Biochemist: The target here is a GTP pyrophosphokinase from Planctomycetota, and the patch a binder must cover is mostly nonpolar: leucines, a methionine, a tryptophan, tyrosines and several small alanines. Charged side chains are scattered among them. A binder has to bury grease against grease, fit the shallow spots beside the alanines, and still give the polar groups partners.
Target sequence: MLWPEIVERALRVAAYAHAEQKRKGGNLPYLYHPAAVAMILQRAGFTEPHVLAAAIMHDVIEDTPVTESDLRAEFPAEVVDWVCDLSEQKDDEQGRERSWKDRKEDQYQHIKHACLEVRAIKLADKLHNLQSMRYDAASGTMNWDRFNAPLDAILDFAVRMAEAAAADDAELAGLKTEVLSVIEELRGAAE
Starting binder, 88 residues: GDFDFDGYDADDFEDAFDAARDALDNYDDDMSEDEQDRLYEAASTALAFMALILKALDDEDDDDERDRLEDLYEEGLDVMSRFFKLNQ

Co-folded model of the target and the binder:
């Protein structure tokens, strides 16, 4: 049985880093999101171990005390570079939290110039978040007030991101189509 | 329970791996889109539980409990090896 060692290492790091976020228990572990992003990529044909490792760890720097330096001690430079490229700085130079609009514009500008692997991970991340919203909307459990913007603004930005990330790359066309399809369903459900 | 990994017991892990194995055993190139979605949801759950086992192994000192965790991890490895091969 063959199992990519770097994927196992990424799982270990993600499990440790996200530990405080899952202390309450439940039917699905906290790690379901990064696992689902990796499986979306696998299904879409992005099966390289470095891509899957970066997908598993894509929120580690953004959401936990784990640092870029921590990851560079254990992972190849390209994996860490991709995780960093996927990570958002949430505060300005004065330590104040940035607005939703400024953060989204920065994300848009960054993805336009990102490599194929980062763009693929970003599309998979968006797909899973939209699928989760679709599930919550269909089940009646969605709390729309938790968002910093109206639904139509959120969906309009998701279209912009999908178009920018996918560009004209055939390898990303399937993921782009899936993302746009879920967005269309969410617009219909909100009517 | 007597076996707590972020609120999950051994049956939770075994159920996750059994669900993924069952989905793989029923794999068919003609699967509907809904069936494929369920297959990959099961794989996602299995992968997430493998990560929890790795975390538990870092902290477990009891030889019998370590053996149990390693057996569960091997079940996950068997399942994930099959998922890894689907796009080969």

Structural biologist: The binder lays its helices 2 and 3 on that patch, with an N-terminal loop reaching the edge. The structures and the binding effects we discuss are all computed from models, so each is a prediction and not a measurement.

Biochemist: Take the first step, S44D with F84M. S44, on helix 2, packs against target Y32 and A36. F84, on helix 3, packs against target P4 and Q42. What happens?

Structural biologist: The pair scores far below the starting design, which stays the reference. The model no longer places either new side chain reliably against the target. A likely factor is the charge that aspartate brings to a nonpolar spot, but the two changes came together, so F84M may share the blame.

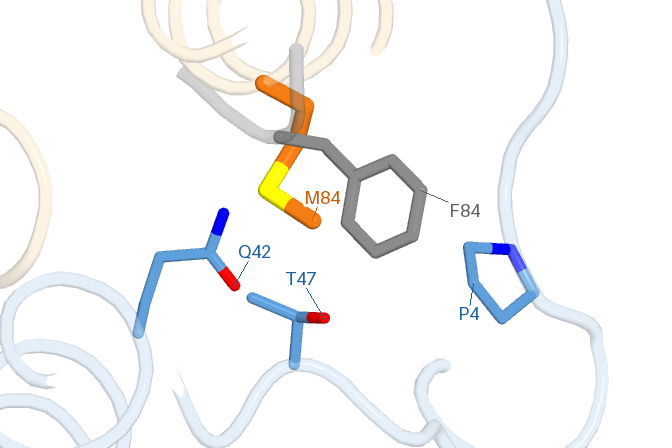
Close-up of F84M laid onto the earlier design's pose, with the old side chain gray, the new one orange and target residues P4, Q42 and T47 blue. Throughout, dashed lines are the polar contacts of just the one model drawn; only those that persist from model to model count as bonds in the text.

Biochemist: The next step also touches position 44: S44A, joined by D58E. S44 still sits on Y32 and A36, while D58, further along helix 2, forms a salt bridge with target R12.

Structural biologist: This one is a better predicted binder, and both changes carry forward into the reference. A44 keeps Y32 and A36 and adds M39. E58 gives up the salt bridge and packs on target Y16 instead, and F83 loses a backbone hydrogen bond to Q42. Alanine probably suits the nonpolar surroundings, though the step can't say which change brings the gain.

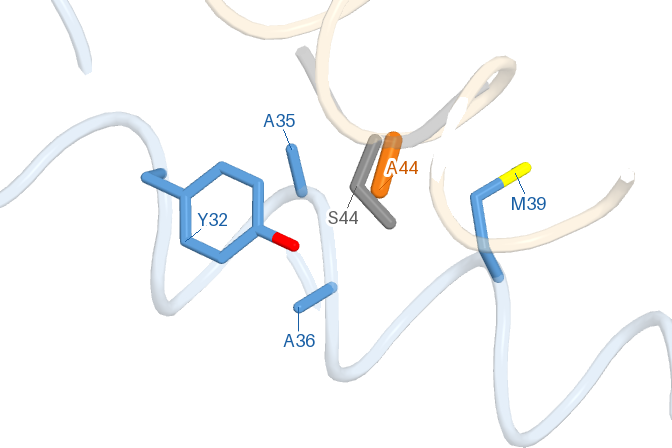
Close-up of S44A with target residues Y32, A35, A36 and M39.

Biochemist: Now Y40V with A44K. Y40, on helix 2, lies against target M39, Q42 and R43; A44 has the contacts you just described.

Structural biologist: Predicted to be strongly deleterious, so the reference is unchanged. Neither new side chain gets a trustworthy placement. Lysine puts a long, charged chain where a small nonpolar one sat, and valine lacks tyrosine's ring and hydroxyl. Either could plausibly hurt.

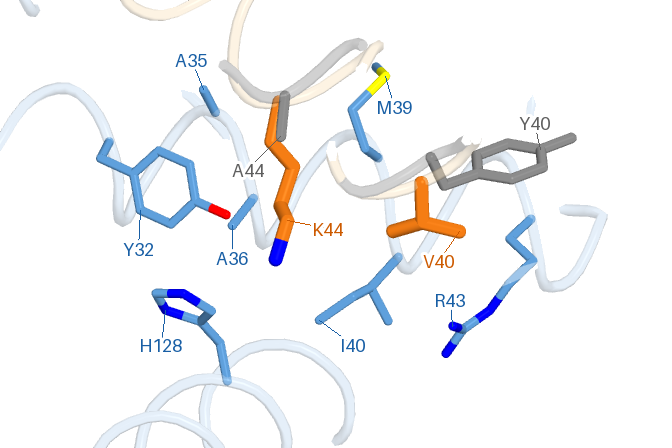
Close-up of A44K and Y40V laid onto the earlier design's pose, with target residues Y32, A35, A36, M39, I40, R43 and H128.

Biochemist: What about T45I by itself? T45 is a helix 2 neighbour that only grazes target Y32.

Structural biologist: Predicted to be neutral; the reference stands. I45 does pack on target L28 and Y32, and N87 picks up a side-chain hydrogen bond to the backbone of Q42. The contacts don't explain why these additions bring no predicted benefit.

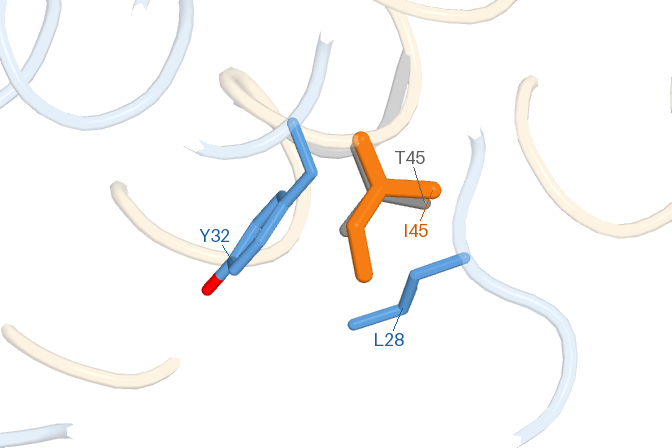
Close-up of T45I with target residues L28 and Y32.

Biochemist: Then A44Y with K55E. A44 rests on Y32, A36 and M39, and K55, lower on the same helix, packs on target A19.

Structural biologist: It falls far below the reference, which is kept. Confidence in how both residues sit is lost. Tyrosine is much larger than alanine and may simply not fit beside those residues, but K55E reverses a charge at the same time, so the cause isn't isolated.

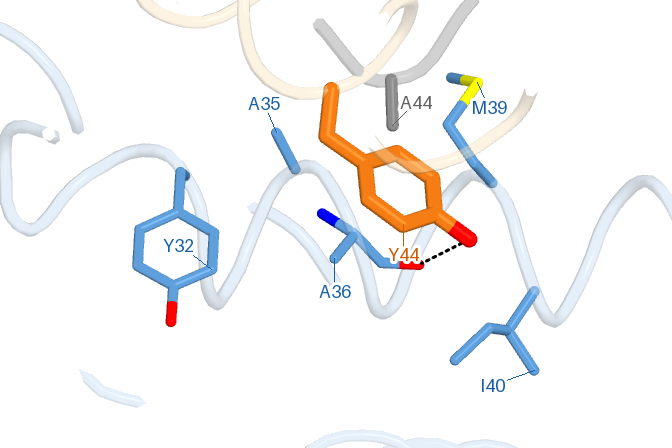
Close-up of A44Y with target residues Y32, A35, A36, M39 and I40.

Biochemist: Moving to helix 3: Y73D and N87E. Y73 hydrogen-bonds to target E8 and packs on it. N87, near the C-terminus, packs on target Q42 and T47.

Structural biologist: A much poorer predicted binder, and neither change is kept. D73 has no stable contact with the target, while E87 holds on to Q42 but not T47. The loss of tyrosine's ring and hydroxyl beside E8 is the likelier culprit, though N87E can't be cleared.

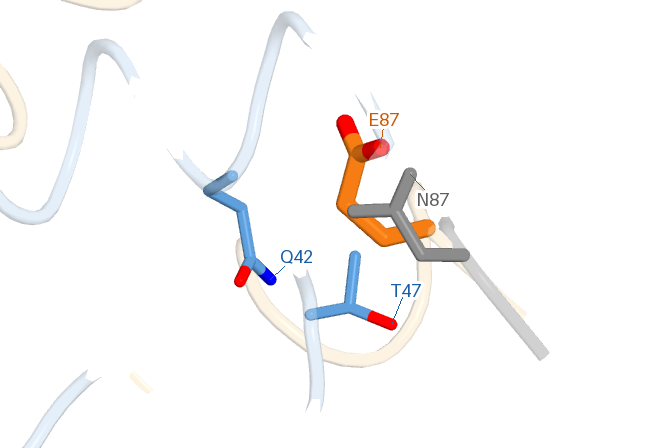
Close-up of N87E with target residues Q42 and T47.

Biochemist: Positions 40 and 44 come up together again, as Y40I and A44L. The old contacts are the same: Y40 on M39, Q42 and R43, and A44 on Y32, A36 and M39.

Structural biologist: Again the score drops a long way, and the reference holds. The model can't settle either residue at the interface. Both replacements are nonpolar, so greasiness alone evidently isn't enough here. Leucine's extra bulk at 44 is one plausible problem, and the loss of the tyrosine at 40 is another.

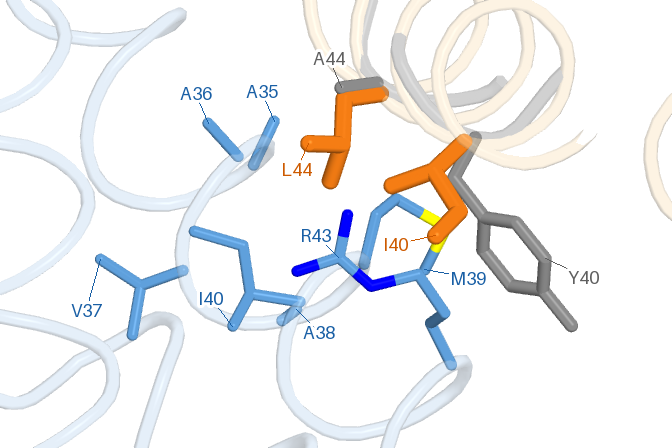
Close-up of A44L and Y40I laid onto the earlier design's pose, with target residues A35, A36, V37, A38, M39, I40 and R43.

Biochemist: Consider A43M with A44S. A43 packs on target M39, and A44 touches Y32, A36 and M39.

Structural biologist: The two together score about level with the reference, which doesn't change. M43 stays on M39; S44 keeps Y32 and A36 but drops M39. Nearby, L47 gains M39 and K55 loses A19. Serine is nearly as small as alanine, which may be why it is tolerated, unless A43M is offsetting a cost.

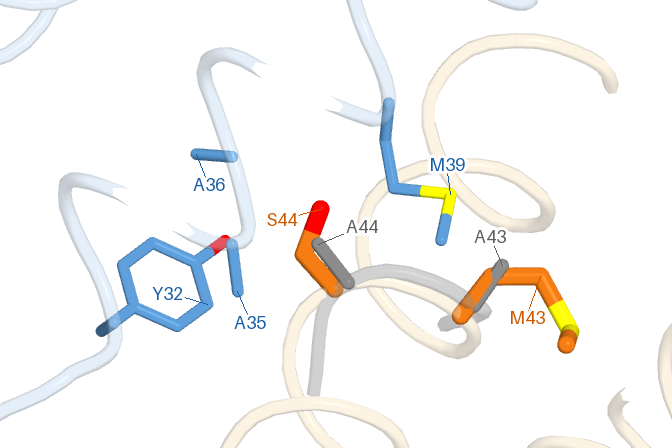
Close-up of A44S and A43M with target residues Y32, A35, A36 and M39.

Biochemist: A51L is a single change. A51 faces the target from the middle of helix 2, packing on L11 and L31.

Structural biologist: It scores far below the reference, so A51 stays. L51 actually touches more: L11, A15 and L31. With nothing else altered, the penalty belongs to this change, and the likely reason is that leucine is too big for the space.

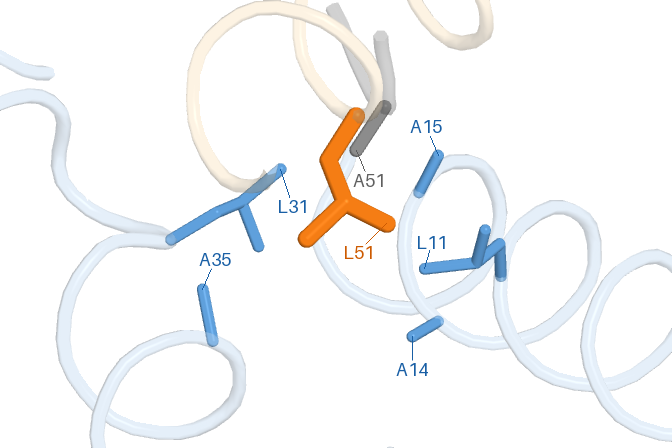
Close-up of A51L with target residues L11, A14, A15, L31 and A35.

Biochemist: Next, A44F and Y73R. A44 has its usual three neighbours, and Y73 has its hydrogen bond and packing at E8.

Structural biologist: Strongly deleterious by prediction, and the reference remains. Neither side chain is placed with any certainty. Arginine could in principle pair with the acidic E8, yet that opposite charge doesn't rescue the design. Phenylalanine's size at 44 may be part of the trouble, but the pair leaves the shares unknown.

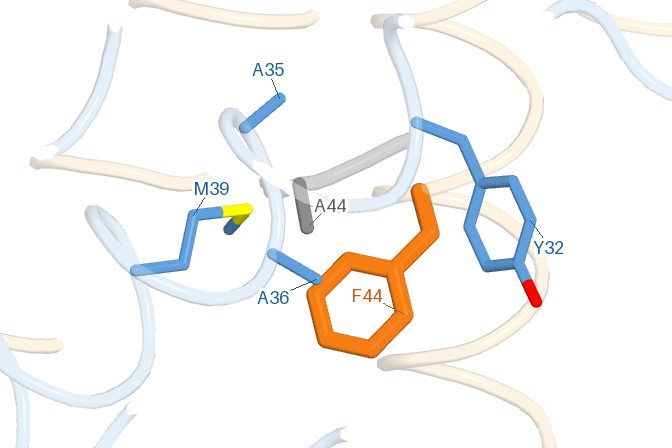
Close-up of A44F with target residues Y32, A35, A36 and M39.

Biochemist: Back to position 51, now A51G alone. The alanine there packs on L11 and L31.

Structural biologist: This scores above the reference, and G51 is carried forward. Glycine makes only slight contact with L11, A15 and L31, so the gain doesn't come from added touching. Having no side chain, it probably lets the helix sit more comfortably against the target. Glycine often weakens helices, so the benefit is worth treating with care.

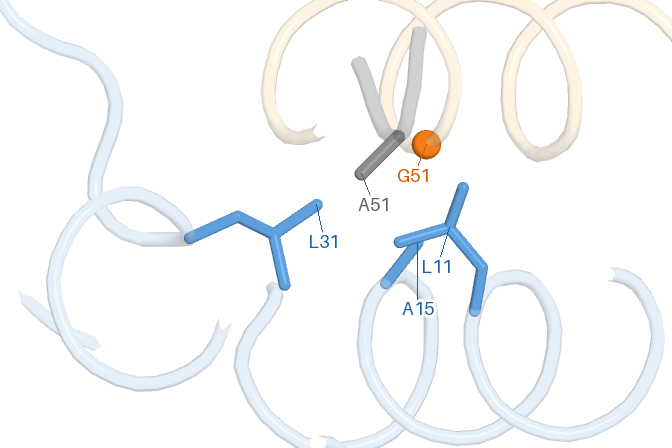
Close-up of A51G with target residues L11, A15 and L31.

Biochemist: Then A43L with L77V. A43 is on M39, and L77, on helix 3, packs on target W3.

Structural biologist: A better predicted binder, and both changes join the reference. L43 still packs on M39 and V77 still packs on W3, while L54 loses its contact with E8. Leucine offers M39 more nonpolar surface, a reasonable source of the gain, but the contribution of L77V isn't separated.

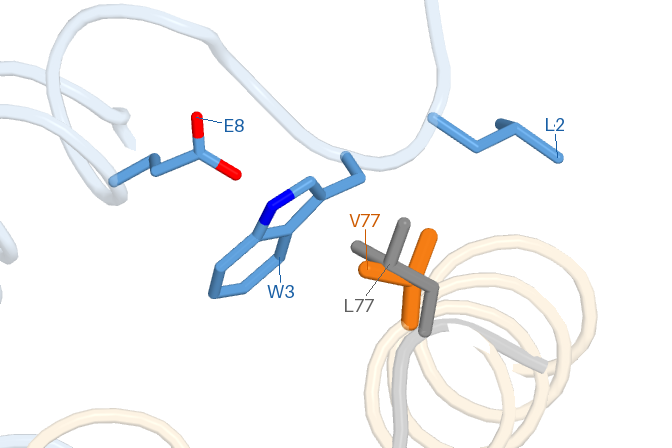
Close-up of L77V with target residues L2, W3 and E8.

Biochemist: How does D6E with L47M fare? D6, in the N-terminal loop, has a salt bridge with target K22. L47, on helix 2, packs on W3, L11 and A35.

Structural biologist: No real difference is predicted, and the reference keeps both original residues. E6 retains the salt bridge, since it carries the same charge. M47 keeps all three contacts and adds I56, and S81 now reaches L2. Both swaps are conservative, which fits a flat result.

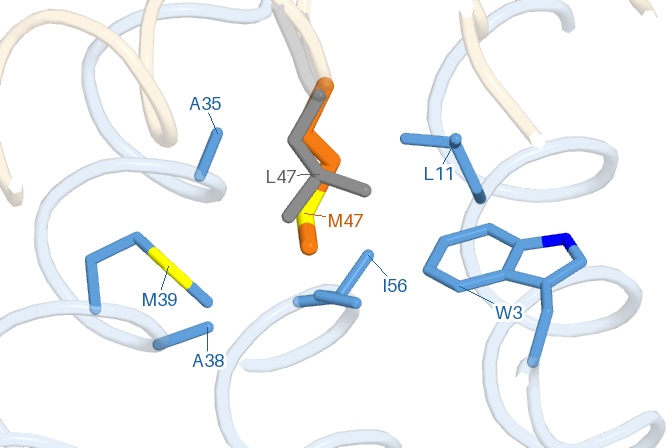
Close-up of L47M with target residues W3, L11, A35, A38, M39 and I56.

Biochemist: L54T and Y73F ask about polarity. L54, on helix 2, packs on target L11 and R12. Y73 hydrogen-bonds to W3 and E8 and packs on E8.

Structural biologist: The prediction is much poorer, and the reference is untouched. The model is unsure where both residues go. Phenylalanine keeps the ring but lacks the hydroxyl, so the lost hydrogen bonds may matter. Threonine is also smaller and more polar than leucine, and that could contribute.

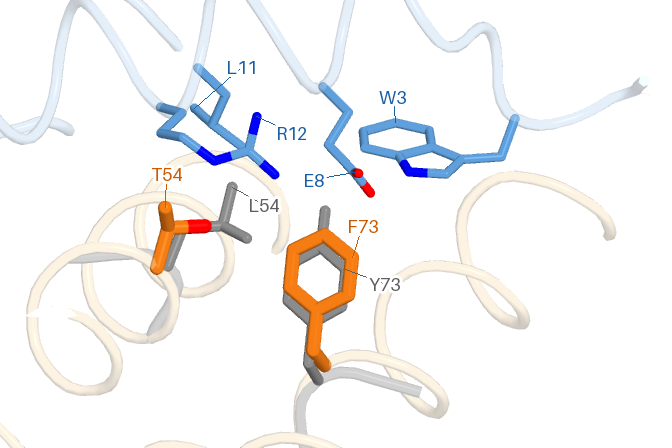
Close-up of L54T and Y73F laid onto the earlier design's pose, with target residues W3, E8, L11 and R12.

Biochemist: K55Y with S81M adds bulk at two places. K55 packs on A15 and Y16; S81, on helix 3, makes only marginal contact with L2 and W3.

Structural biologist: On balance it's neutral, so neither is adopted. Y55 keeps A15 and Y16 and adds A19, and M81 packs on M1, L2 and W3. F84 also gains M1, and N87 a hydrogen bond to the backbone of Q42. Against that, D37 loses its salt bridge with target R43 and L47 loses W3. Gains and losses may cancel.

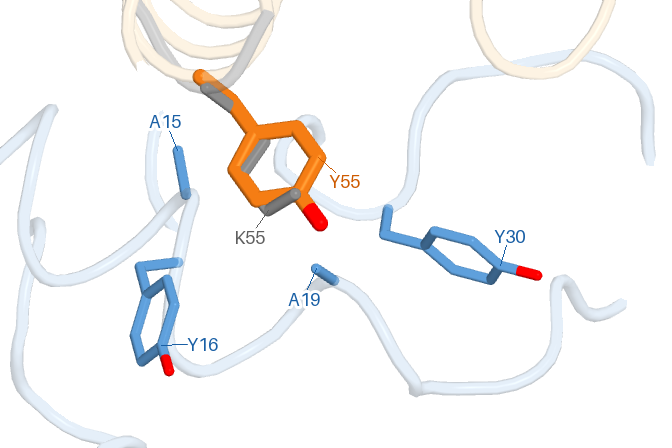
Close-up of K55Y with target residues A15, Y16, A19 and Y30.

Biochemist: L47F tests position 47 alone. The leucine there packs on W3, L11 and A35.

Structural biologist: It scores below the reference, a clear drop though not a collapse, and L47 stays. F47 touches more of the target, adding V7, A38, M39 and I56. But the D37 salt bridge with R43 disappears, and Y40 and A44 both lose M39. The larger ring probably disturbs its neighbours more than its own contacts repay.

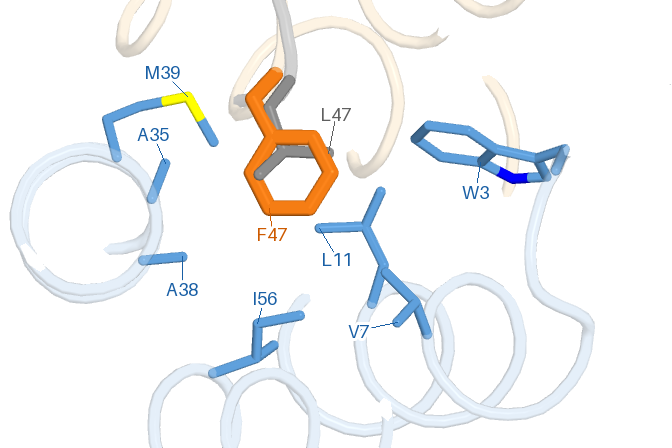
Close-up of L47F with target residues W3, V7, L11, A35, A38, M39 and I56.

Biochemist: And Y8F, in the N-terminal loop? Y8's side chain hydrogen-bonds to the backbone of target N27, and it packs on P29.

Structural biologist: About even with the reference, so Y8 is retained. F8 loses the hydrogen bond but packs on R23, N27, L28 and P29. The wider nonpolar contact may make up for the missing hydroxyl.

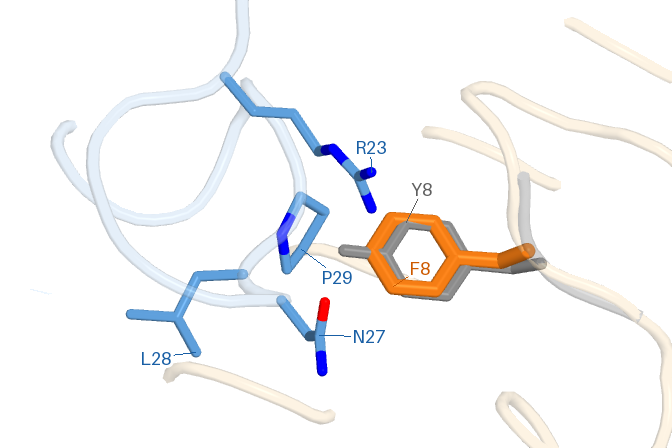
Close-up of Y8F with target residues R23, N27, L28 and P29.

Biochemist: Which design comes out on top, then?

Structural biologist: The reference as it stands, carrying S44A, D58E, A51G, A43L and L77V. It scores far above the starting design, and its interface is modelled with confidence. Whether it binds in reality is unknown.
Best design: GDFDFDGYDADDFEDAFDAARDALDNYDDDMSEDEQDRLYEALATALAFMGLILKALEDEDDDDERDRLEDLYEEGVDVMSRFFKLNQ

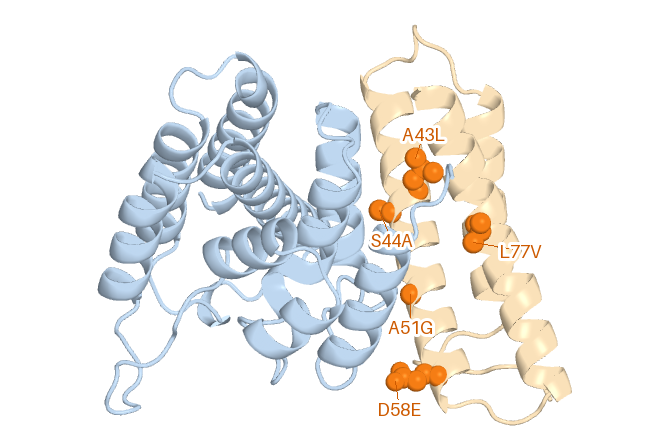
The whole final complex, with the target pale blue, the binder pale orange and the side chains that differ from the start shown as orange spheres.

Biochemist: So what does this target want from a binder?

Structural biologist: The predictions favor a helix 2 that comes in close. Position 51 is the clearest case, because it was changed alone both times: glycine beats alanine, and leucine is far worse. Position 44, beside Y32, A36 and M39, seems to want alanine or serine. Every step placing a charged or bulky residue there fails badly, though always with a partner change.

Biochemist: And where is larger nonpolar bulk welcome?

Structural biologist: At 43, against M39, leucine appears in a better design and methionine in a neutral one, both in pairs. At 47, leucine suits W3, L11 and A35; methionine looks tolerable, but phenylalanine costs. More contact isn't automatically better.

Biochemist: What about the polar positions?

Structural biologist: Keep tyrosine at 73, where ring and hydroxyl both meet E8; aspartate, arginine and phenylalanine all sit in much poorer designs, again never alone. Tyrosine at 40 also looks worth keeping, with the same doubt. An acid at 6 to pair with K22 is sensible, and aspartate or glutamate seems to serve. At 8, an aromatic ring on P29 appears to be enough. Above all, avoid crowding the alanine-lined surface or putting charge into it.